# A helical minibinder against a response regulator receiver domain

The surface covered by the binder was a largely helical patch on a response regulator receiver domain-containing protein from Variovorax. Nonpolar side chains lay along this patch beside an asparagine, with glutamates at one end.

Target sequence: MSLVTILVEDNQAIRENLLAAMDELTDLDVVATAETAAQAACALDAYSQSWDLAVVDLFLKQGSGLTVLKACQERPPDRHVLVLTNYPTPDIRRRCMDLGADAVFDKSTELEAFFDRCNDYARETSRRRQTQPARAPVMTPRAF

Starting binder, 64 residues: PPRLEDLSPGGRRRYFREHAEIYASLSREDRKRVVREQLRLVLSGPPDRGFQFLEFMRRVARRQ

This is the structural model for those sequences.
């Protein structure tokens, strides 16, 4: 079972190569990409009943990935947010974790750890769905 | 070796054609090695990363 994934990355070469790597190396299903914080908000809303993982770069041409983290901060525990960004300092890592990121990875030195985490989530989700039904239909119960 | 952006249109077409042909010939495990190396080169940014990548792919294909 694939993880429904939203990728927030505004550099075209990096985005295209991340998508290719995710396709070959992980069980992620990247259903949307976003280049700005506003586009990320739209994608998260469009998939609000189905997304499992958001992969967020902090340094965007328009807006900040921190805004995206804030938007995802209150979420079910089976929805994950990973930061993948250039040269995160200890302070940046702490801020991301305080905003509810599950982990922060440095693009230059921690790519393998990032892919391993994605696959851990995919395995965790597969085990959970083998013992529980998929998320309930989004239809909100209403009094008549 | 030149950067991909410095190639003529014909040179770029030849580059991507060879890239596609080699990639299609690779096993799934070797495709994994190739996408890792391509991503590493994109992120590190050497001027000749296109040439380094194609040479890497050629070496992988020869081992098959």
């Amino acid at each position: 079972m694939s993880l429904v994934t939203i990728l927030v990355e505004d550099n075209q070469a990096i985005r295209e190569n991340l998508l290719a790597a995710m396709d070959e190396l992980t069980d992620l299903d990247v259903v949307a990409t976003a280049e700005t914080a506003a586009q990320a908000a739209c994608a998260l809303d469009a998939y609000s009943q189905s997304w499992d993982l958001a992969v967020v770069d902090l340094f965007l041409k328009q807006g900040s990935g921190l805004t995206v983290l804030k938007a995802c901060q209150e979420r079910p525990p089976d929805r994950h947010v990973l930061v993948l960004t250039n040269y995160p300092t200890p302070d940046i890592r702490r801020r991301c974790m305080d905003l509810g990121a599950d982990a922060v990875f440095d693009k230059s030195t921690e790519l393998e750890a990032f892919f391993d985490r994605c696959n851990d989530y995919a395995r965790e989700t597969s085990r959970r769905r083998q013992t529980q039904p998929a998320r309930a239909p989004v239809m909100t119960p209403r009094a008549f | 070796p030149p950067r991909l952006e410095d190639l003529s249109p014909g040179g770029r077409r030849r580059y991507f054609r060879e890239h596609a042909e080699i990639y299609a010939s690779l096993s799934r495990e070797d495709r994994k090695r190739v996408v890792r190396e391509q991503l590493r080169l994109v992120l590190s940014g050497p001027p000749d990363r296109g040439f380094q990548f194609l040479e890497f792919m050629r070496r992988v294909a020869r081992r098959q």

On the target, the patch ran along a helix from Ala13 to Leu25 and extended to Lys107, Leu111, Glu112 and Phe115. The binder met it mainly through its second helix, where Val35, Leu39, Val42 and Leu43 formed a nonpolar ridge flanked by Arg31, Lys32, Arg36 and Gln38.

All structures and outcomes were computed, and none was tested by experiment. In each round, a script made changes to the best design so far, here called the reference.

## The nonpolar ridge and its surroundings

Round 1 put phenylalanine in place of both Leu39 and Leu43. The predicted interaction lost much of its strength against the reference. Leu39 had rested against target Asn17, Leu18, Leu111 and Phe115, and Leu43 against target Ile14, Lys107 and Leu111. The variant could not be placed reliably, perhaps because one or both rings were too bulky.

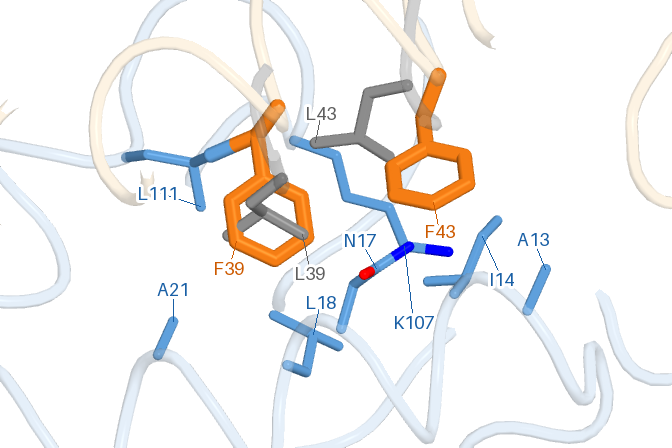
Phenylalanine in place of binder Leu39 and Leu43 near target Ile14, Leu18 and Leu111, with old side chains gray, new ones orange and target residues blue. In every panel, a dashed line is a polar contact in that particular model; a bond that most other predictions lack is treated as absent in the text.

Round 2 introduced asparagine in place of Tyr23 and arginine in place of Lys32. In predicted binding, the variant was on par with the reference. Binder position 23 lost its hydrogen bond to target Glu24, while Arg32 gained one to that residue's backbone and stayed against target Leu25. Loss and gain may have cancelled, and neither change was kept.

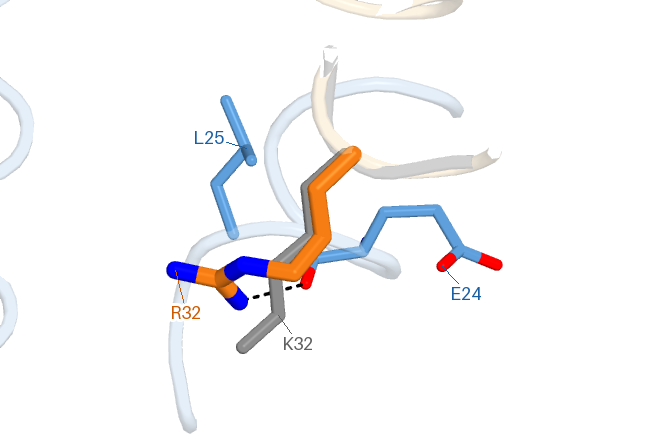
Arginine in place of binder Lys32, with target Glu24 and Leu25.

Round 3 paired arginine in place of Phe16 with arginine in place of Lys32. The pair was expected to improve binding, and became the reference. Arg32 again bonded to the backbone of target Glu24, and lay against both Glu24 and Leu25. Binder position 16 made no lasting contact before or after, so any contribution from it was presumably indirect.

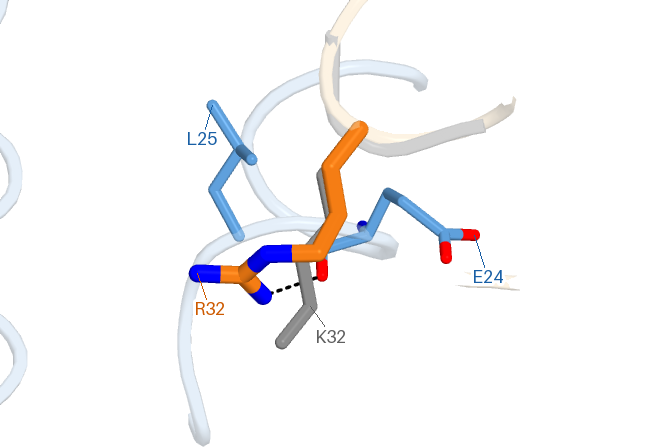
Arginine in place of binder Lys32, beside target Glu24 and Leu25.

Round 4 put methionine in place of Leu39 and tyrosine in place of Arg49. The modelled interaction gained strength, and both changes were carried forward. Met39 still met target Asn17, Leu18 and Leu111 but exchanged Phe115 for Ala21, while binder Leu43 lost touch with Leu111. Tyr49, on the binder's third helix, grazed target Ala13 and Asn17. Flexible, unbranched methionine may have fitted better, although neither change was tested alone.

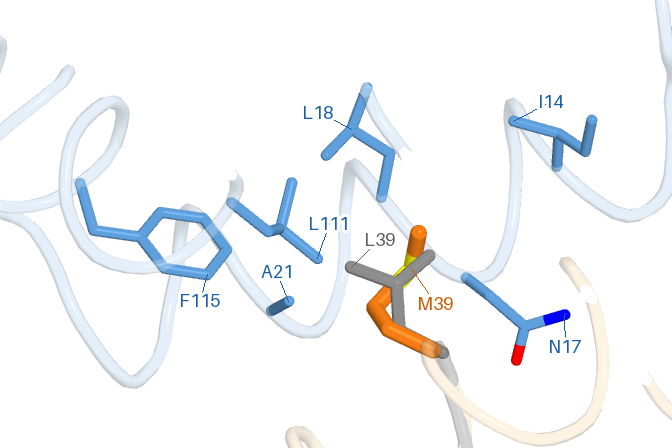
Methionine in place of binder Leu39, with target Asn17, Leu18, Ala21, Leu111 and Phe115.

## The side facing target Glu24 and Leu25

Round 5 combined aspartate in place of Tyr23, alanine in place of Arg28 and tyrosine in place of Gln38. The binder was predicted to be far inferior to the reference. Tyr23 and Gln38 had hydrogen-bonded to target Glu24 and Asn17 respectively, and Arg28 had brushed Glu24. No dependable complex emerged; repulsion between acids and crowding at Asn17 were both plausible causes.

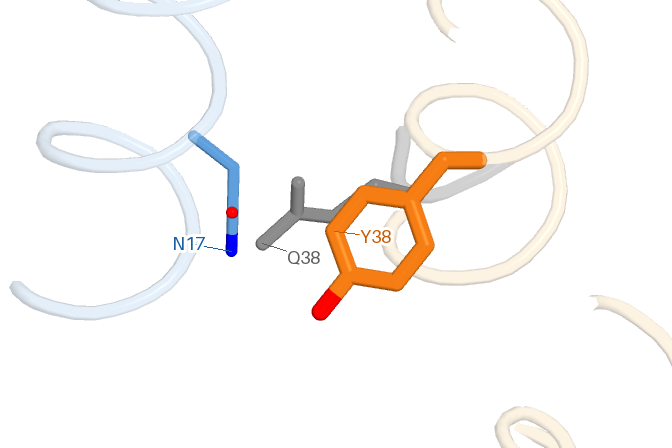
Tyrosine in place of binder Gln38, with target Asn17.

Round 6 tried lysine in place of Arg32, phenylalanine in place of Arg36 and tryptophan in place of Tyr49. These changes were expected to weaken binding greatly. Arg36 had covered target Leu25 and formed a salt bridge with target Glu112, which phenylalanine could not reproduce. The variant's position was uncertain, however, and the cause could not be isolated.

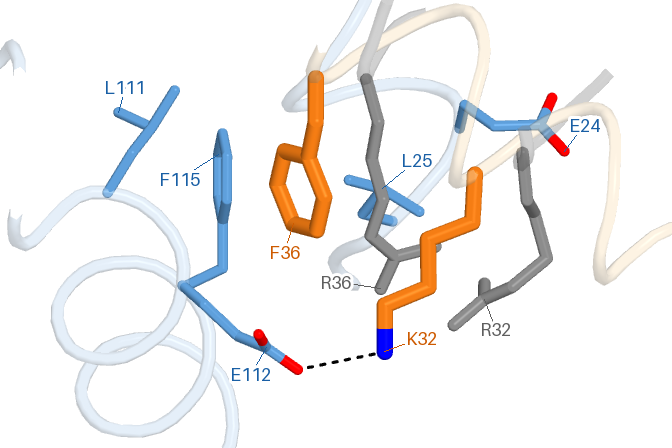
Phenylalanine in place of binder Arg36 and lysine in place of Arg32, with target Glu24, Leu25 and Glu112.

Round 7 put lysine in place of Arg28 and histidine in place of Arg32. The computed interaction lost much of its strength, and its geometry was unresolved. Histidine, shorter and mostly uncharged, may have been unable to reach target Glu24 and Leu25 as Arg32 had. Arg28 had made only glancing contact.

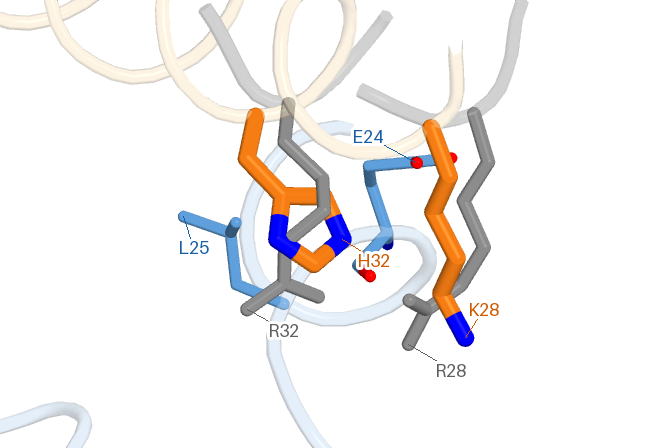
Histidine in place of binder Arg32 and lysine in place of Arg28, with target Glu24 and Leu25.

Round 8 introduced glutamate in place of Tyr23 and valine in place of Arg32. In predicted binding, the variant fell far below the reference. Both old residues had hydrogen-bonded to target Glu24, and no trustworthy arrangement replaced theirs. Glutamate may have repelled that acid, while valine's side chain offered neither charge nor a donor.

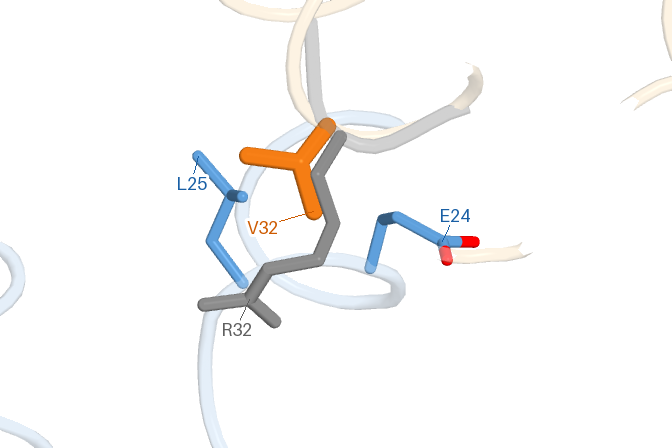
Valine in place of binder Arg32, overlaid on the earlier design's pose, with target Glu24 and Leu25.

Round 9 tried phenylalanine in place of Val35 and histidine in place of Tyr49. Binding was expected to weaken sharply, so the round 4 design remained the reference. Val35 had nestled among target Ala21, Glu24 and Leu25, where a ring probably lacked room, although the new contacts could not be established.

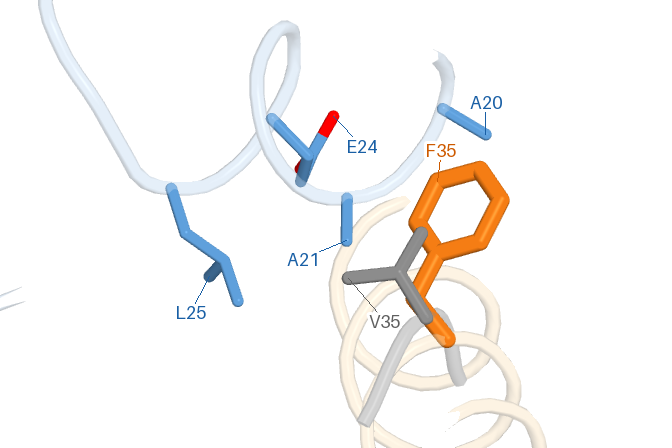
Phenylalanine in place of binder Val35, with target Ala20, Ala21, Glu24 and Leu25.

## The polar flanks

Round 10 put asparagine in place of Asp30 and serine in place of Gln38. The predicted interaction gained strength, and the variant became the reference. Ser38 preserved the hydrogen bond to target Asn17 without glutamine's broader contact. Binder Val35 now also reached target Ala20, and Met39 left target Ala21. A smaller side chain may have let the helix settle, but removing a negative charge at binder position 30, away from direct contact, could also have mattered.

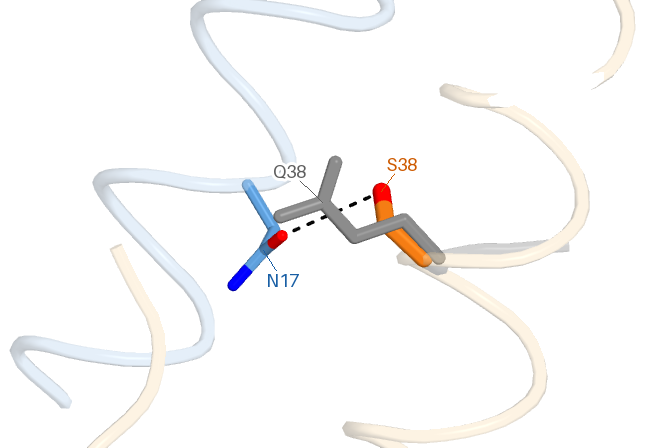
Serine in place of binder Gln38, with target Asn17.

Round 11 combined lysine in place of Arg32, alanine in place of Val34 and tyrosine in place of Phe53. The binder was predicted to be superior to the reference, and all three changes were kept. Lys32 stayed against target Leu25 but lacked arginine's bond to the Glu24 backbone, and the other two positions had no persistent contact before or after. The contacts did not explain the gain.

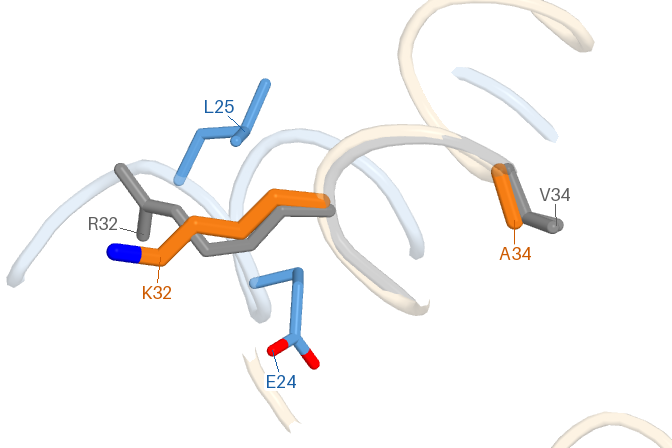
Lysine in place of binder Arg32 and alanine in place of Val34, with target Glu24 and Leu25.

Round 12 introduced lysine in place of Arg36 and tyrosine in place of Ser38. The pair was expected to weaken binding severely, and gave no credible complex. Lysine conserved the charge that had paired with target Glu112, though not arginine's reach. Tyrosine may have been too large for serine's place beside target Asn17, consistent with round 5.

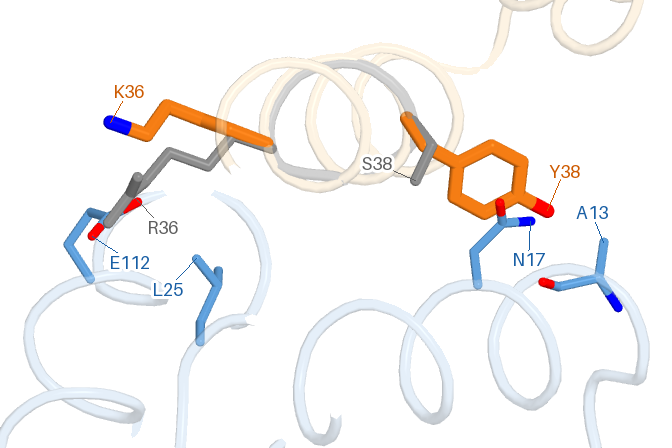
Tyrosine in place of binder Ser38 and lysine in place of Arg36, overlaid on the earlier design's pose, with target Asn17, Leu25 and Glu112.

## The ridge from binder Val35 to Val42

Round 13 put aspartate in place of Tyr23 and leucine in place of Val35. The modelled interaction was far weaker than that of the reference, with no settled orientation. Leucine may have overfilled valine's site among target Ala20, Ala21, Glu24 and Leu25, while aspartate replaced a hydrogen-bond partner of Glu24 with a like charge.

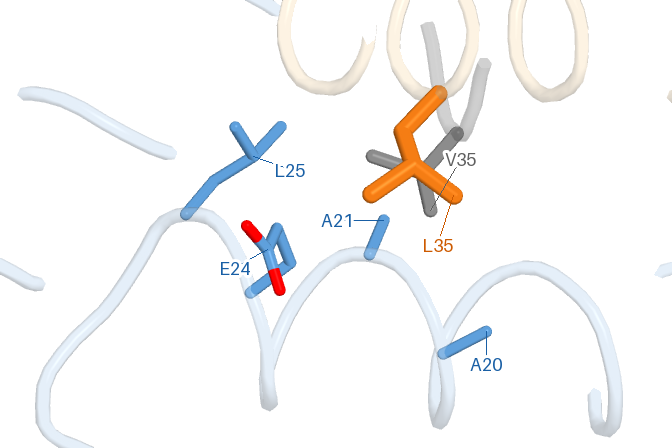
Leucine in place of binder Val35, with target Ala20, Ala21, Glu24 and Leu25.

Round 14 combined proline in place of Arg28 with leucine in place of both Val35 and Met39. In predicted binding, the variant was far inferior, and its placement was doubtful. Leucine had been accommodated at position 39 in the starting binder, so suspicion fell more on crowding at position 35 or on proline disturbing the helix.

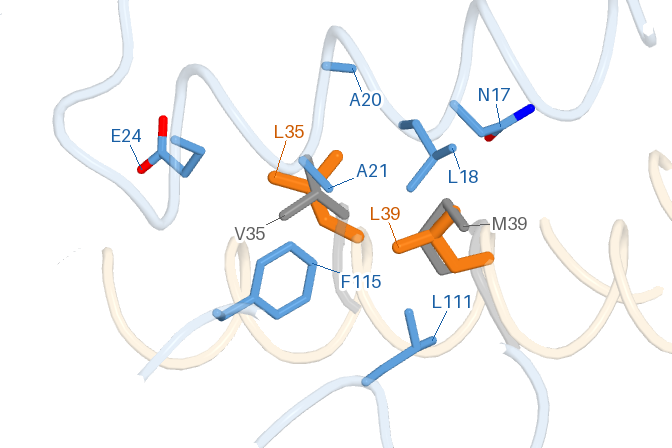
Leucine in place of binder Met39 and Val35, with target Asn17, Leu18, Ala21, Glu24 and Leu111.

Round 15 tried tyrosine in place of Arg28, arginine in place of Lys32 and glycine in place of Met39. These changes were expected to weaken binding greatly, and left the complex ill defined. Glycine removed the side chain that had covered target Asn17, Leu18 and Leu111, and also tends to loosen helices, making it a likely but unproven cause.

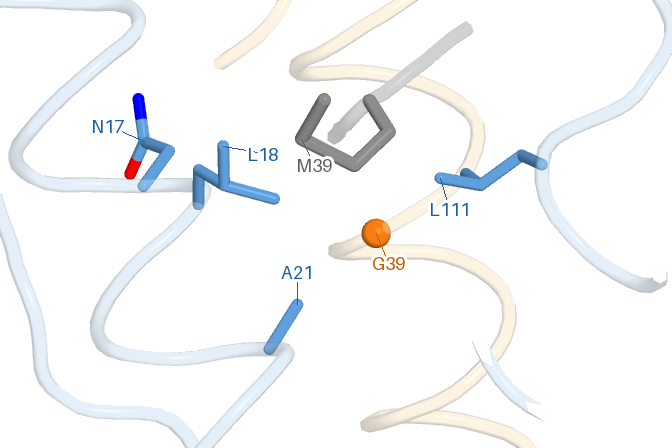
Glycine in place of binder Met39, with target Asn17, Leu18, Ala21 and Leu111.

Round 16 put methionine in place of Val35 and phenylalanine in place of Arg36. The computed interaction lost much of its strength. Met35 lacked valine's contact with target Ala20, and Phe36 spread over target Leu25, Leu111, Glu112 and Phe115 without the former salt bridge. Binder Lys32 paired with Glu112 instead, Met39 and Leu43 reached target Ile14 and Ser108 respectively, and Arg31 left target Glu24. The new contacts apparently did not compensate for the altered fit.

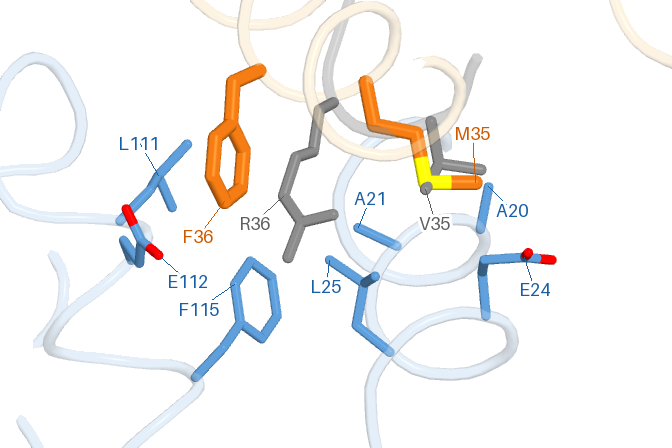
Methionine in place of binder Val35 and phenylalanine in place of Arg36, with target Ala21, Leu25, Glu112 and Phe115.

Round 17 introduced arginine in place of Tyr23 and isoleucine in place of Val42. The binder was predicted to be far inferior to the reference. Position 23 lost its hydrogen bond to target Glu24, although binder Arg31 gained a salt bridge there. Ile42 met target Ala13, Ile14 and Asn17 just as valine had. Because losing the same bond had been tolerated in round 2, the contacts left so large a decline unexplained.

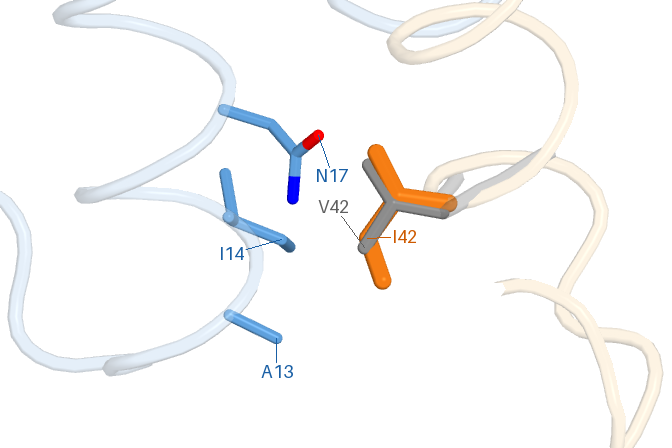
Isoleucine in place of binder Val42, with target Ala13, Ile14 and Asn17.

Round 18 tried lysine in place of Val35 and alanine in place of Val42. Binding was expected to weaken sharply, and no reliable placement was found. Lysine presumably forced a long, charged chain into a snug site, while alanine offered less surface to target Ala13, Ile14 and Asn17.

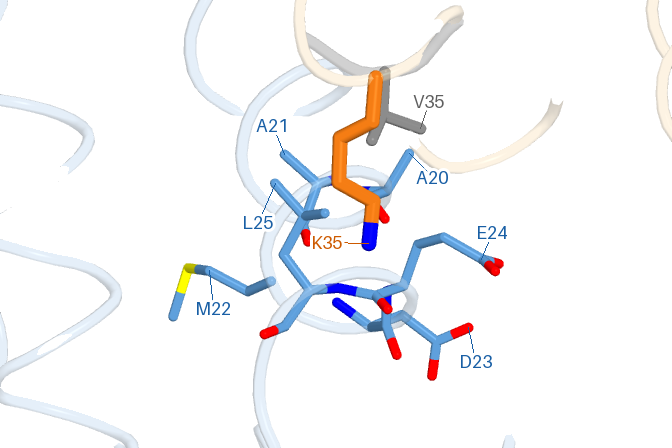
Lysine in place of binder Val35, overlaid on the earlier design's pose, with target Ala20 through Leu25.

## The interface as a whole

The round 11 design was the best overall, with a confidently modelled interface and predicted binding far better than at the start. It carried Arg16, Asn30, Ala34, Ser38, Met39, Tyr49 and Tyr53, with position 32 returned to lysine.

Final binder: PPRLEDLSPGGRRRYRREHAEIYASLSRENRKRAVRESMRLVLSGPPDYGFQYLEFMRRVARRQ

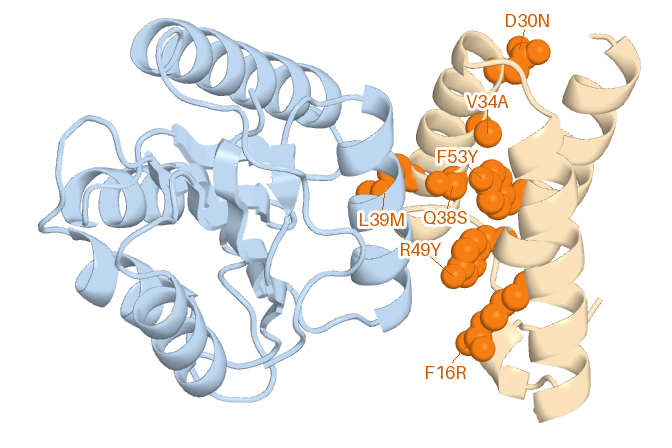
The final complex, with the target pale blue, the binder pale orange and side chains that differ from the start as orange spheres.

The predictions favored a binder helix with a ridge of modestly sized nonpolar side chains: Val35 against target Ala20, Ala21, Glu24 and Leu25; Met39 against target Asn17, Leu18 and Leu111; and Val42 and Leu43 around target Ile14. Beside the ridge, they favored Arg36 paired with target Glu112, a small hydrogen-bonding residue at position 38 for target Asn17, lysine or arginine at position 32 over target Leu25, and Tyr23 and Arg31 next to target Glu24.

They disfavored designs with larger residues at binder positions 35 or 42, aromatic rings at 36, 38, 39 or 43, glycine at 39, or an acid at 23. Since every round combined changes, these preferences remained inferences about individual positions, the most often repeated being to keep valine at position 35.